# Refining a helical minibinder against a Nitrincola acetyltransferase

Target sequence: MIDLLLPNQLPEVRALEAQCFDDPWSESLWLRIVESGAAWQWHHQGRMQAFMLCSCVLDEAELLRIGTLPSARQQGLALRLLELGIEGLAARGIVQLHLEVRRSNTAAIRLYERAGFEMNGLRKGYYPAEGRYPKEDALLFKRTW

Starting binder sequence: MREERRAEPRIIRLHARAFRKVLREYRNGIISPSDLEELLRKIEAEFFDFFGDFDEFIEFLFR

Folding the sequences together gives this model.
Amino acid sequence: MIDLLLPNQLPEVRALEAQCFDDPWSESLWLRIVESGAAWQWHHQGRMQAFMLCSCVLDEAELLRIGTLPSARQQGLALRLLELGIEGLAARGIVQLHLEVRRSNTAAIRLYERAGFEMNGLRKGYYPAEGRYPKEDALLFKRTW
Amino acid sequence: MREERRAEPRIIRLHARAFRKVLREYRNGIISPSDLEELLRKIEAEFFDFFGDFDEFIEFLFR
Repeated sequence: MIDLLLPNQLPEVRALEAQCFDDPWSESLWLRIVESGAAWQWHHQGRMQAFMLCSCVLDEAELLRIGTLPSARQQGLALRLLELGIEGLAARGIVQLHLEVRRSNTAAIRLYERAGFEMNGLRKGYYPAEGRYPKEDALLFKRTW
Repeated sequence: MREERRAEPRIIRLHARAFRKVLREYRNGIISPSDLEELLRKIEAEFFDFFGDFDEFIEFLFR
């Protein structure tokens, strides 16, 4: 079941984020983004399986993170969540959704292409070298509706 | 650490993009002077609520 992500769900979604990303965000950043933007989660049998988090200004939005529980991947949850999240954004009067993705993240790029995003730019060397990640370009994607 | 910083610049860019769009629509006669003032004030208020100051916003607008 897909529903809005509420502030009281931050402990659960932050635990899920830590399973999806090497660099989970701080609680204060999470709270500010959730309170000022739009966020959705998919849960099944009382357990959160996926989330997406956006920030909105006027009629535009930025997809900041999307994550799926590792054991629930390849079941189409991320695509379905993104499609329903876009419907929710559209209902708020949003007409464009932007995102940035590492050039090497082929799975995410394929997801965004399937969800109707088109590449509209590149930032060379945007992601600095850090830990096990080399310096890397960002691809910019946009969906307009 | 790096991804957290990436979120903040993306939010700043989103606000700046919205600000530039409103200015463009005003220049092109799509919105009125009173609409211009209201929309820019709203963008600035939302930015201040999130970040607590305007310095990065101003610098980003004029890059």

The target is the [ribosomal protein bS18]-alanine N-acetyltransferase of Nitrincola. The 63-residue binder lays its first helix across target strands that present nonpolar Val57 and Leu64 among acidic Glu60, Glu62 and Glu100. Its second helix meets target Leu58 and a helical patch of Leu29, Arg32 and Ile33.

All structures and binding effects here, however plausible, are computed rather than measured. Each variant is made from and compared with the reference, the best design so far.

## 1. Leucine 14 to asparagine, arginine 17 to histidine

In the binder's first helix, Leu14 nestles among target Ser55, Cys56, Val57, Glu60 and Ala61, while Arg17 forms salt bridges with target Glu60 and Glu62. Changing both is a predicted loss for binding. No reliable pose emerges, but lost nonpolar packing and lost charge pairing are both plausible causes.

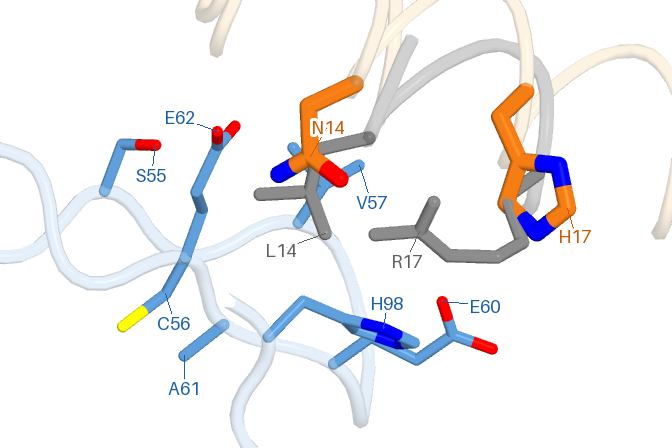
Leucine 14 to asparagine and arginine 17 to histidine, with old side chains gray, new ones orange and target residues, including Val57 and Glu62, blue. The close-ups each come from a single predicted structure, whose polar contacts are dashed; the discussion ignores those that don't recur across predictions.

## 2. Leucine 14 to tyrosine, lysine 42 to arginine

Binder Leu14 occupies the niche beside target Val57, and Lys42, in the second helix, rests on target Leu58. Given these changes, the variant is expected to fall short of the reference in binding. Its placement is uncertain; tyrosine may be too bulky for the niche.

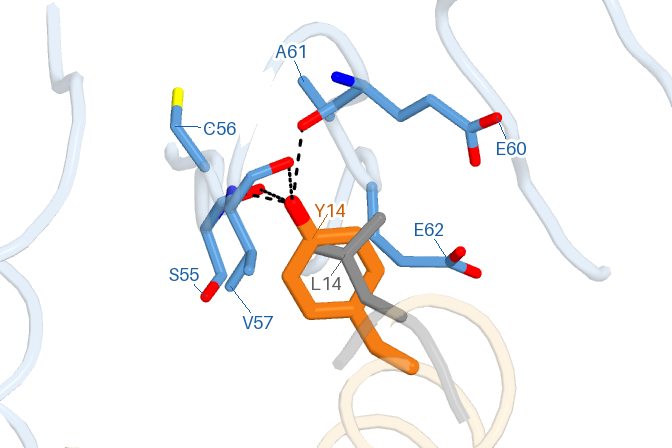
Leucine 14 to tyrosine, near target Ser55, Val57 and Ala61.

## 3. Leucine 14 to isoleucine, phenylalanine 50 to histidine

Binder Leu14 faces the target's strands, while Phe50, in the second helix, covers target Leu29, Arg32 and Ile33. The predicted affinity conferred by these changes trails that of the reference. The new contacts are unresolved. Isoleucine branches closer to the backbone and histidine is more polar, so either could spoil the packing.

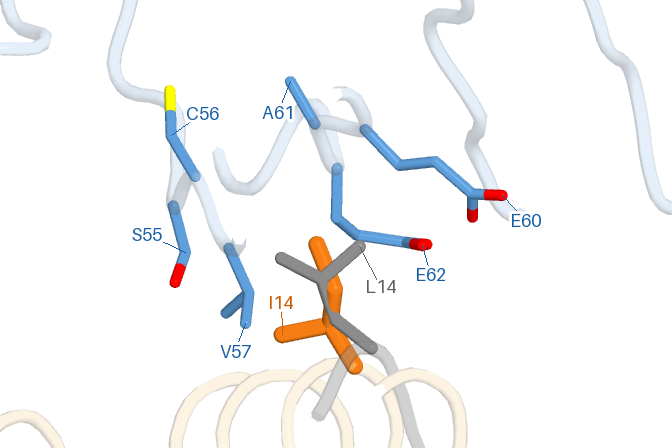
Leucine 14 to isoleucine, near target Cys56, Val57 and Glu60.

## 4. Glutamate 4 to aspartate, phenylalanine 60 to glutamate

Binder Glu4 hydrogen-bonds to target Ser26 and touches Leu29; binder Phe60, in the third helix, has no lasting target contact. The pair is a predicted gain for binding, and this variant becomes the reference.

Binder Asp4 makes a backbone hydrogen bond to target Arg65 and lies against Tyr127, while binder Arg10 gains a salt bridge with target Glu62. The shorter acid may let the helix settle differently, although an indirect effect from position 60 is also possible.

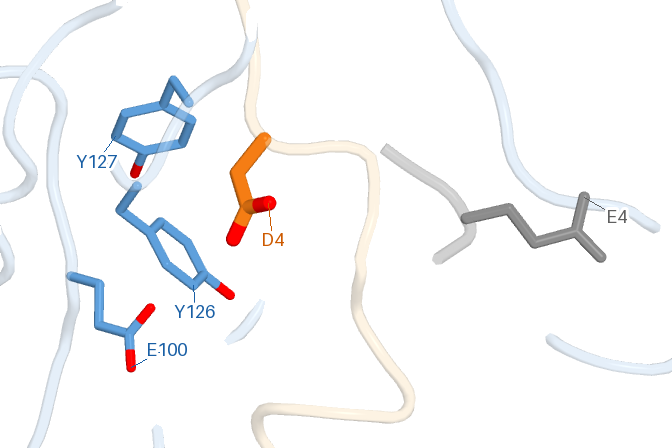
Glutamate 4 to aspartate, with the old binder laid onto the new pose and target Glu100, Tyr126 and Tyr127 drawn.

## 5. Glutamate 3 to tryptophan, histidine 15 to tryptophan

In the new reference, binder Glu3 touches target Phe21, and binder His15 touches target Val57. With two tryptophans, the variant is expected to fall far short of the reference in binding. It has no dependable pose, perhaps because one or both large rings cannot fit.

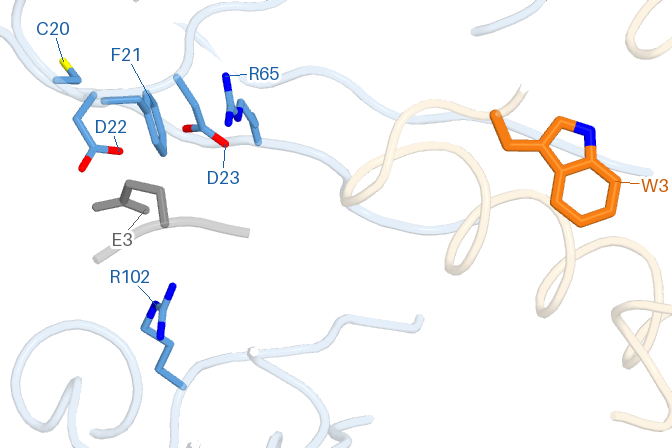
Glutamate 3 to tryptophan, with the variant laid onto the earlier pose near target Phe21, Asp23 and Arg65.

## 6. Isoleucine 11 to leucine, arginine 13 to tyrosine

Binder Ile11 sits against target Ile33 and Leu64. Binder Arg13 pairs with target Glu100, hydrogen-bonds to Tyr126 and lies along Arg123. The modelled affinity after these changes trails far behind that of the reference. No pose is trustworthy, but tyrosine cannot replace the salt bridge, and leucine may fit differently.

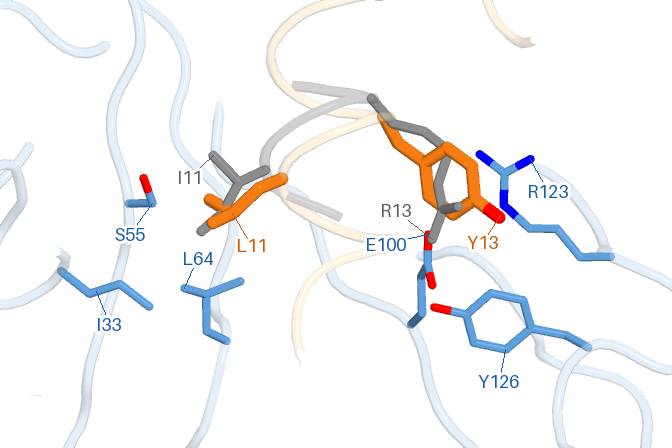
Isoleucine 11 to leucine and arginine 13 to tyrosine, near target Ile33, Leu64, Glu100 and Tyr126.

## 7. Arginine 6 to isoleucine, arginine 13 to lysine

Both binder arginines contact target Tyr126, with Arg13 also reaching target Glu100. Replacing them is a large predicted loss for binding, and leaves the pose undefined. Lysine retains the charge, so arginine's reach and flat, hydrogen-bonding tip may matter, though the change at position 6 could also be responsible.

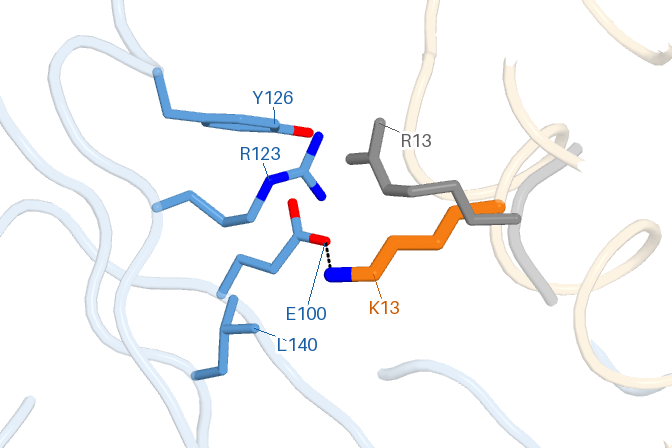
Arginine 13 to lysine, near target Glu100, Arg123 and Tyr126.

## 8. Arginine 2 to serine, phenylalanine 50 to isoleucine

Binder Arg2 touches target Tyr133 and makes a backbone hydrogen bond to Arg102, despite their like charges. Binder Phe50 covers the helical patch. Given these changes, the variant is expected to bind less well than the reference.

Binder Ser2 makes no stable contact. Ile50 keeps a backbone hydrogen bond to target Arg32 but loses the ring's packing, a plausible source of the decline.

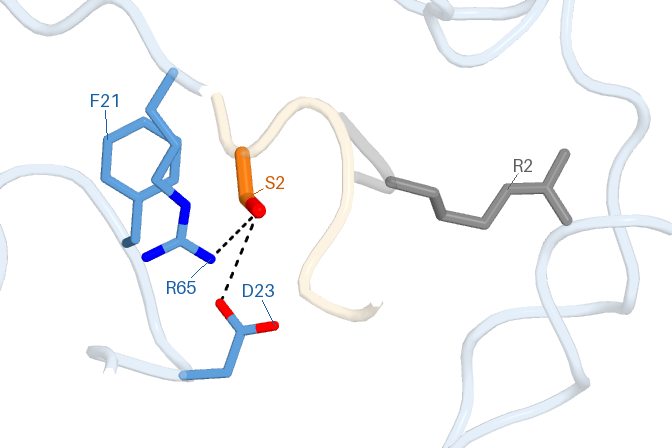
Arginine 2 to serine, with the old binder laid onto the new pose and target Phe21, Asp23 and Arg65 drawn.

## 9. Arginine 2 to serine, arginine 5 to glutamate

Binder Arg2 lies by target Arg102 and Tyr133, while binder Arg5 contacts target Asp23 and pairs with Glu130. The predicted affinity conferred by these changes roughly equals that of the reference, which is retained.

Binder Ser2 and Glu5 only graze target Phe21 and Asp23, respectively. Both arginines appear dispensable, which points to position 50 as the likelier cause of the loss in variant 8.

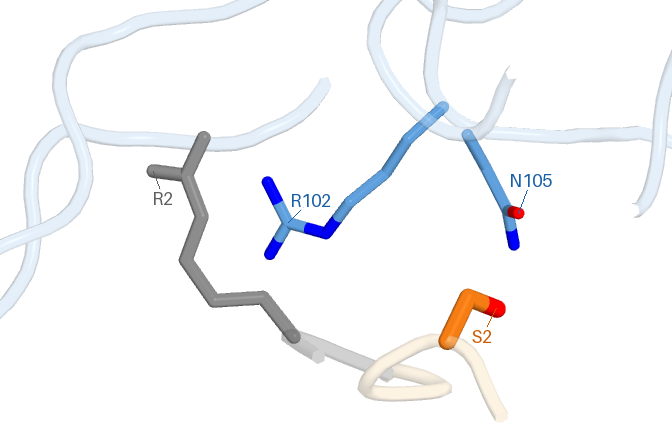
Arginine 2 to serine, with the old binder laid onto the new pose and target Arg102 and Asn105 drawn.

## 10. Arginine 2 to methionine, isoleucine 43 to tyrosine

Binder Arg2 neighbors target Arg102, and Ile43, in the second helix, rests against target Val57 and Leu58. The changes are a large computed loss for binding.

Binder Met2 finds no lasting partner, Tyr43 touches only target Val57, and the pose shifts. Binder Arg10 loses its bonds to target Glu62 and Leu63 and approaches positive Arg65, while binder Ala18 leaves target Val57. The larger tyrosine may lever the binder out of position.

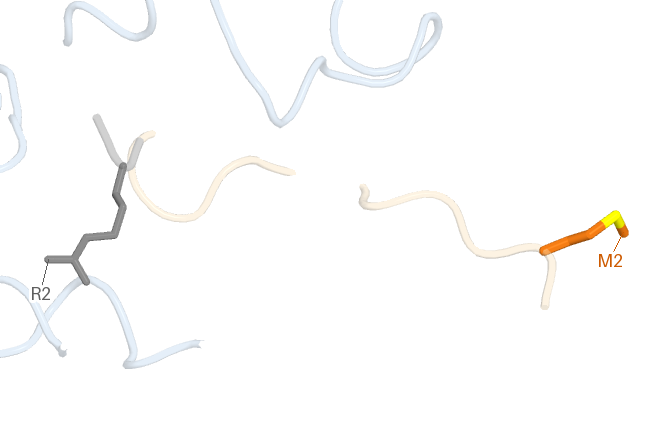
Arginine 2 to methionine, with the old binder laid onto the new pose and no target residue near enough to draw.

## 11. Glutamate 3 to aspartate, phenylalanine 50 to isoleucine

Binder Glu3 touches target Phe21, and binder Phe50 spans the helical patch. Given these changes, the variant is expected to fall short of the reference in binding.

Binder Asp3 loses steady contact. Ile50 keeps its backbone bond but trades the ring's packing for contact with target Ser36, and binder Arg10 and Arg17 lose their salt bridges to target Glu62. Isoleucine again seems a poor substitute for the ring.

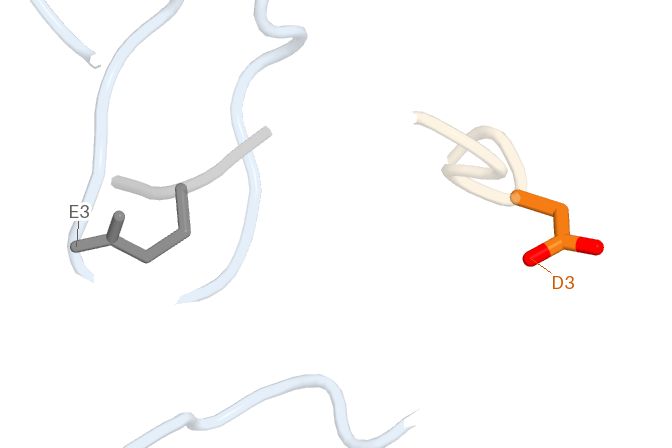
Glutamate 3 to aspartate, with the old binder laid onto the new pose and no target residue within drawing range.

## 12. Arginine 13 to glutamate, phenylalanine 50 to serine

Binder Arg13 pairs with target Glu100, and binder Phe50 lies over target Leu29, Arg32 and Ile33. The computed affinity after these changes trails that of the reference by a wide margin. The binder cannot be placed reliably. Its new glutamate would probably repel target Glu100, and serine offers little nonpolar surface.

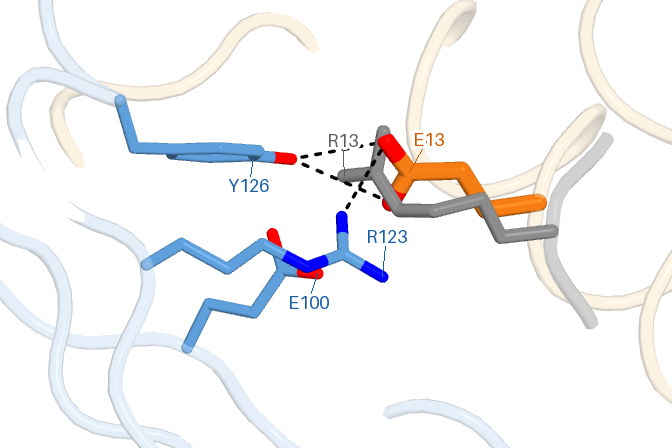
Arginine 13 to glutamate, near target Glu100, Arg123 and Tyr126.

## 13. Proline 9 to glutamine, arginine 10 to glutamine

Binder Pro9 sits within the first helix without a steady target partner. Arg10 contacts target Glu62, Leu64 and Glu100, with a salt bridge to Glu62 and hydrogen bonds to the backbone of Leu63 and Leu64. The two glutamines are a large predicted gain for binding, and this variant becomes the reference.

Binder Gln9 only brushes target Tyr126. Gln10 keeps arginine's packing partners and hydrogen-bonds to target Glu62, while binder Glu3 gains a backbone hydrogen bond to target Asp23. Removing proline may regularize the helix, and a neutral side chain at position 10 may be easier to bury. The two effects cannot be separated here.

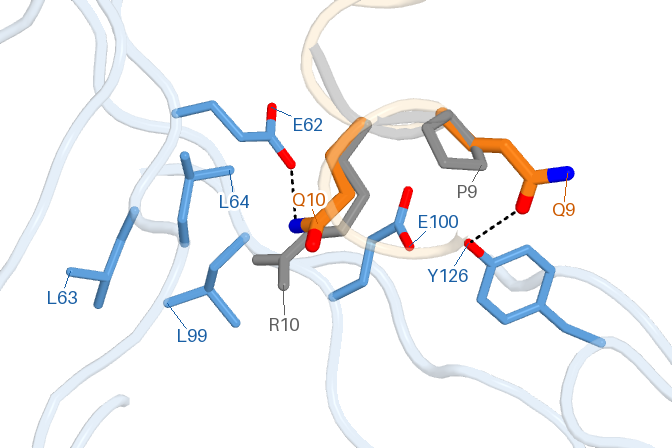
Proline 9 to glutamine and arginine 10 to glutamine, near target Glu62, Leu64, Glu100 and Tyr126.

## 14. Glutamate 8 to aspartate, lysine 42 to leucine

Binder Glu8 forms a salt bridge with target Arg32, and binder Lys42 leans on target Leu58. With these changes, the variant is expected to bind less well than the reference.

Binder Leu42 preserves its contact, but Asp8 merely skims target Leu29 and Arg32. Aspartate is probably too short to maintain the bridge.

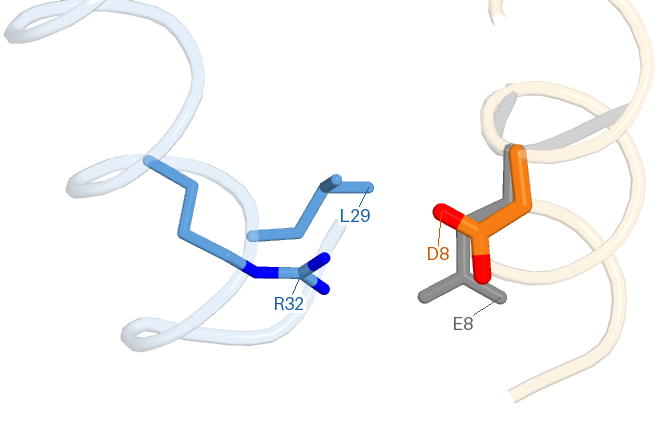
Glutamate 8 to aspartate, near target Leu29 and Arg32.

## 15. Aspartate 4 to valine, leucine 14 to isoleucine

In the current reference, binder Asp4 hydrogen-bonds to target Ser26 and touches Leu29, while binder Leu14 fills its niche. The predicted affinity conferred by these changes lags far behind that of the reference.

Binder Val4 contacts target Trp25, Ser26 and Leu29 without the hydrogen bonds. Binder Ile14 gains target Glu62 but loses Ser55 and Cys56. Either the missing bonds or the altered fit could account for the decline.

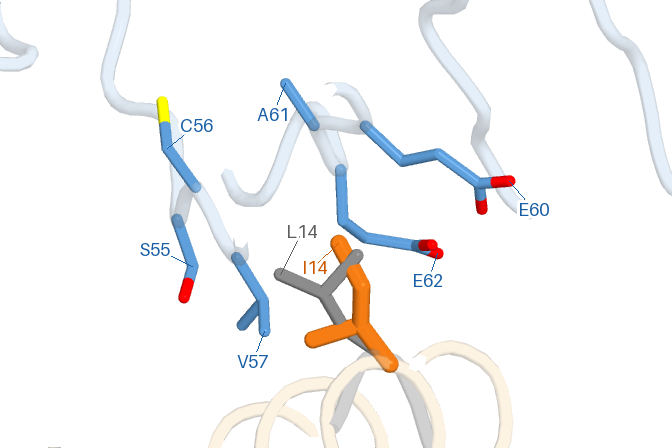
Leucine 14 to isoleucine, near target Ser55, Cys56 and Glu62.

## 16. Glutamate 3 to proline, alanine 7 to valine

Binder Glu3 now pairs with target Arg65 and makes backbone hydrogen bonds to Asp23 and Trp25; binder Ala7 touches that same tryptophan. The changes are predicted to be about binding-neutral and are not kept.

Binder Pro3 retains only packing against target Asp23, while Val7 reaches target Trp25, Leu29 and Leu64. Added packing and less repulsion from Asp23 may offset the lost bonds.

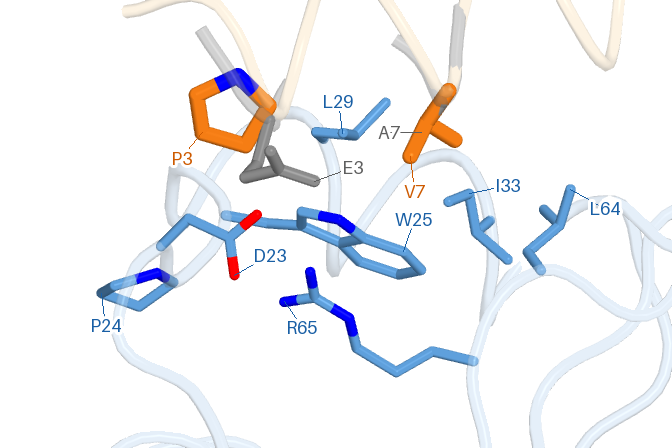
Glutamate 3 to proline and alanine 7 to valine, near target Asp23, Trp25, Leu29 and Leu64.

## 17. Glutamate 3 to proline, lysine 42 to arginine

Binder Glu3 engages target Asp23, Trp25 and Arg65, and binder Lys42 meets target Leu58. Given these changes, the variant is expected to roughly equal the reference in binding, so the reference stays.

Binder Pro3 rests on target Asp23, and Arg42 scarcely reaches target Leu58. Binder Arg6 gains a salt bridge to target Asp23 as binder Arg2 loses one to target Glu130, suggesting that this end of the helix can exchange partners cheaply.

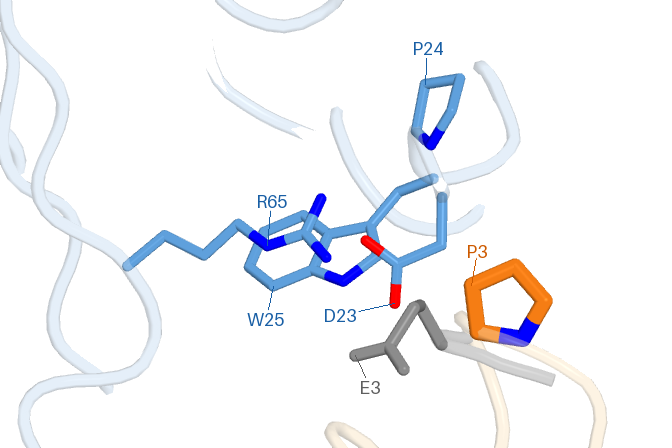
Glutamate 3 to proline, near target Asp23, Trp25 and Arg65.

## 18. Leucine 14 to aspartate, lysine 42 to phenylalanine

Binder Leu14 sits beside target Val57, and binder Lys42 beside target Leu58. The modelled affinity conferred by these changes trails far behind that of the reference.

Binder Phe42 still touches Leu58. Binder Asp14 hydrogen-bonds to target Ser55 but brings negative charge next to Glu62, and binder Arg2 and Glu3 lose polar contacts. Burying an acid beside another acid is the likely penalty.

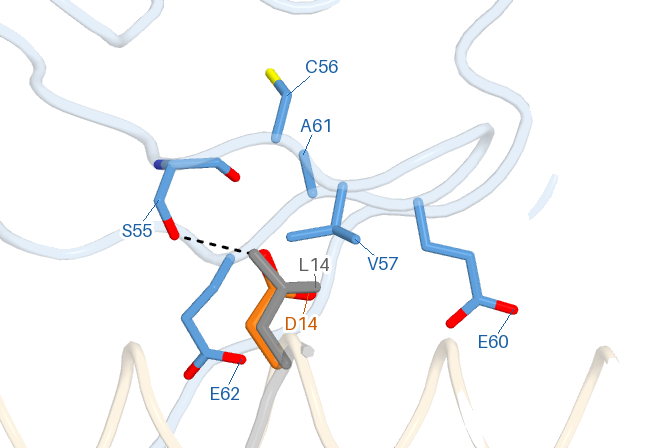
Leucine 14 to aspartate, near target Ser55, Val57 and Glu62.

## The resulting design and what the target favors

Variant 13 is the best design by predicted binding. It carries glutamate 4 to aspartate, proline 9 to glutamine, arginine 10 to glutamine and phenylalanine 60 to glutamate.

Final binder sequence: MREDRRAEQQIIRLHARAFRKVLREYRNGIISPSDLEELLRKIEAEFFDFFGDFDEFIEELFR

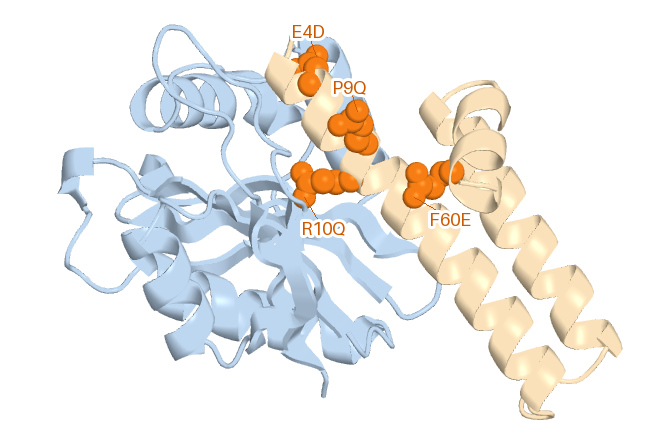
The final complex, with the target pale blue, the binder pale orange and side chains that differ from the start as orange spheres.

Because the changes come in pairs, preferences at single positions remain inferences. The predictions most consistently favor three binder anchors: leucine at 14 for the niche by target Val57, arginine at 13 for target Glu100 and Tyr126, and phenylalanine at 50 for the helical patch. Every variant replacing one is expected to bind worse.

They also favor glutamines at binder positions 9 and 10, aspartate at 4 together with glutamate at 60, an acid at 8 long enough to reach target Arg32, and a compact nonpolar residue at 43. Binder Arg17 and Lys21 complement the acidic edge formed by target Asp59, Glu60 and Glu62. Binder positions 2, 3, 5, 7 and 42 tolerate some substitutions.

The predictions argue against acids at binder positions 13 and 14, against polar or differently shaped side chains at 14 and 50, and against bulky rings at 43 or at 3 and 15 together.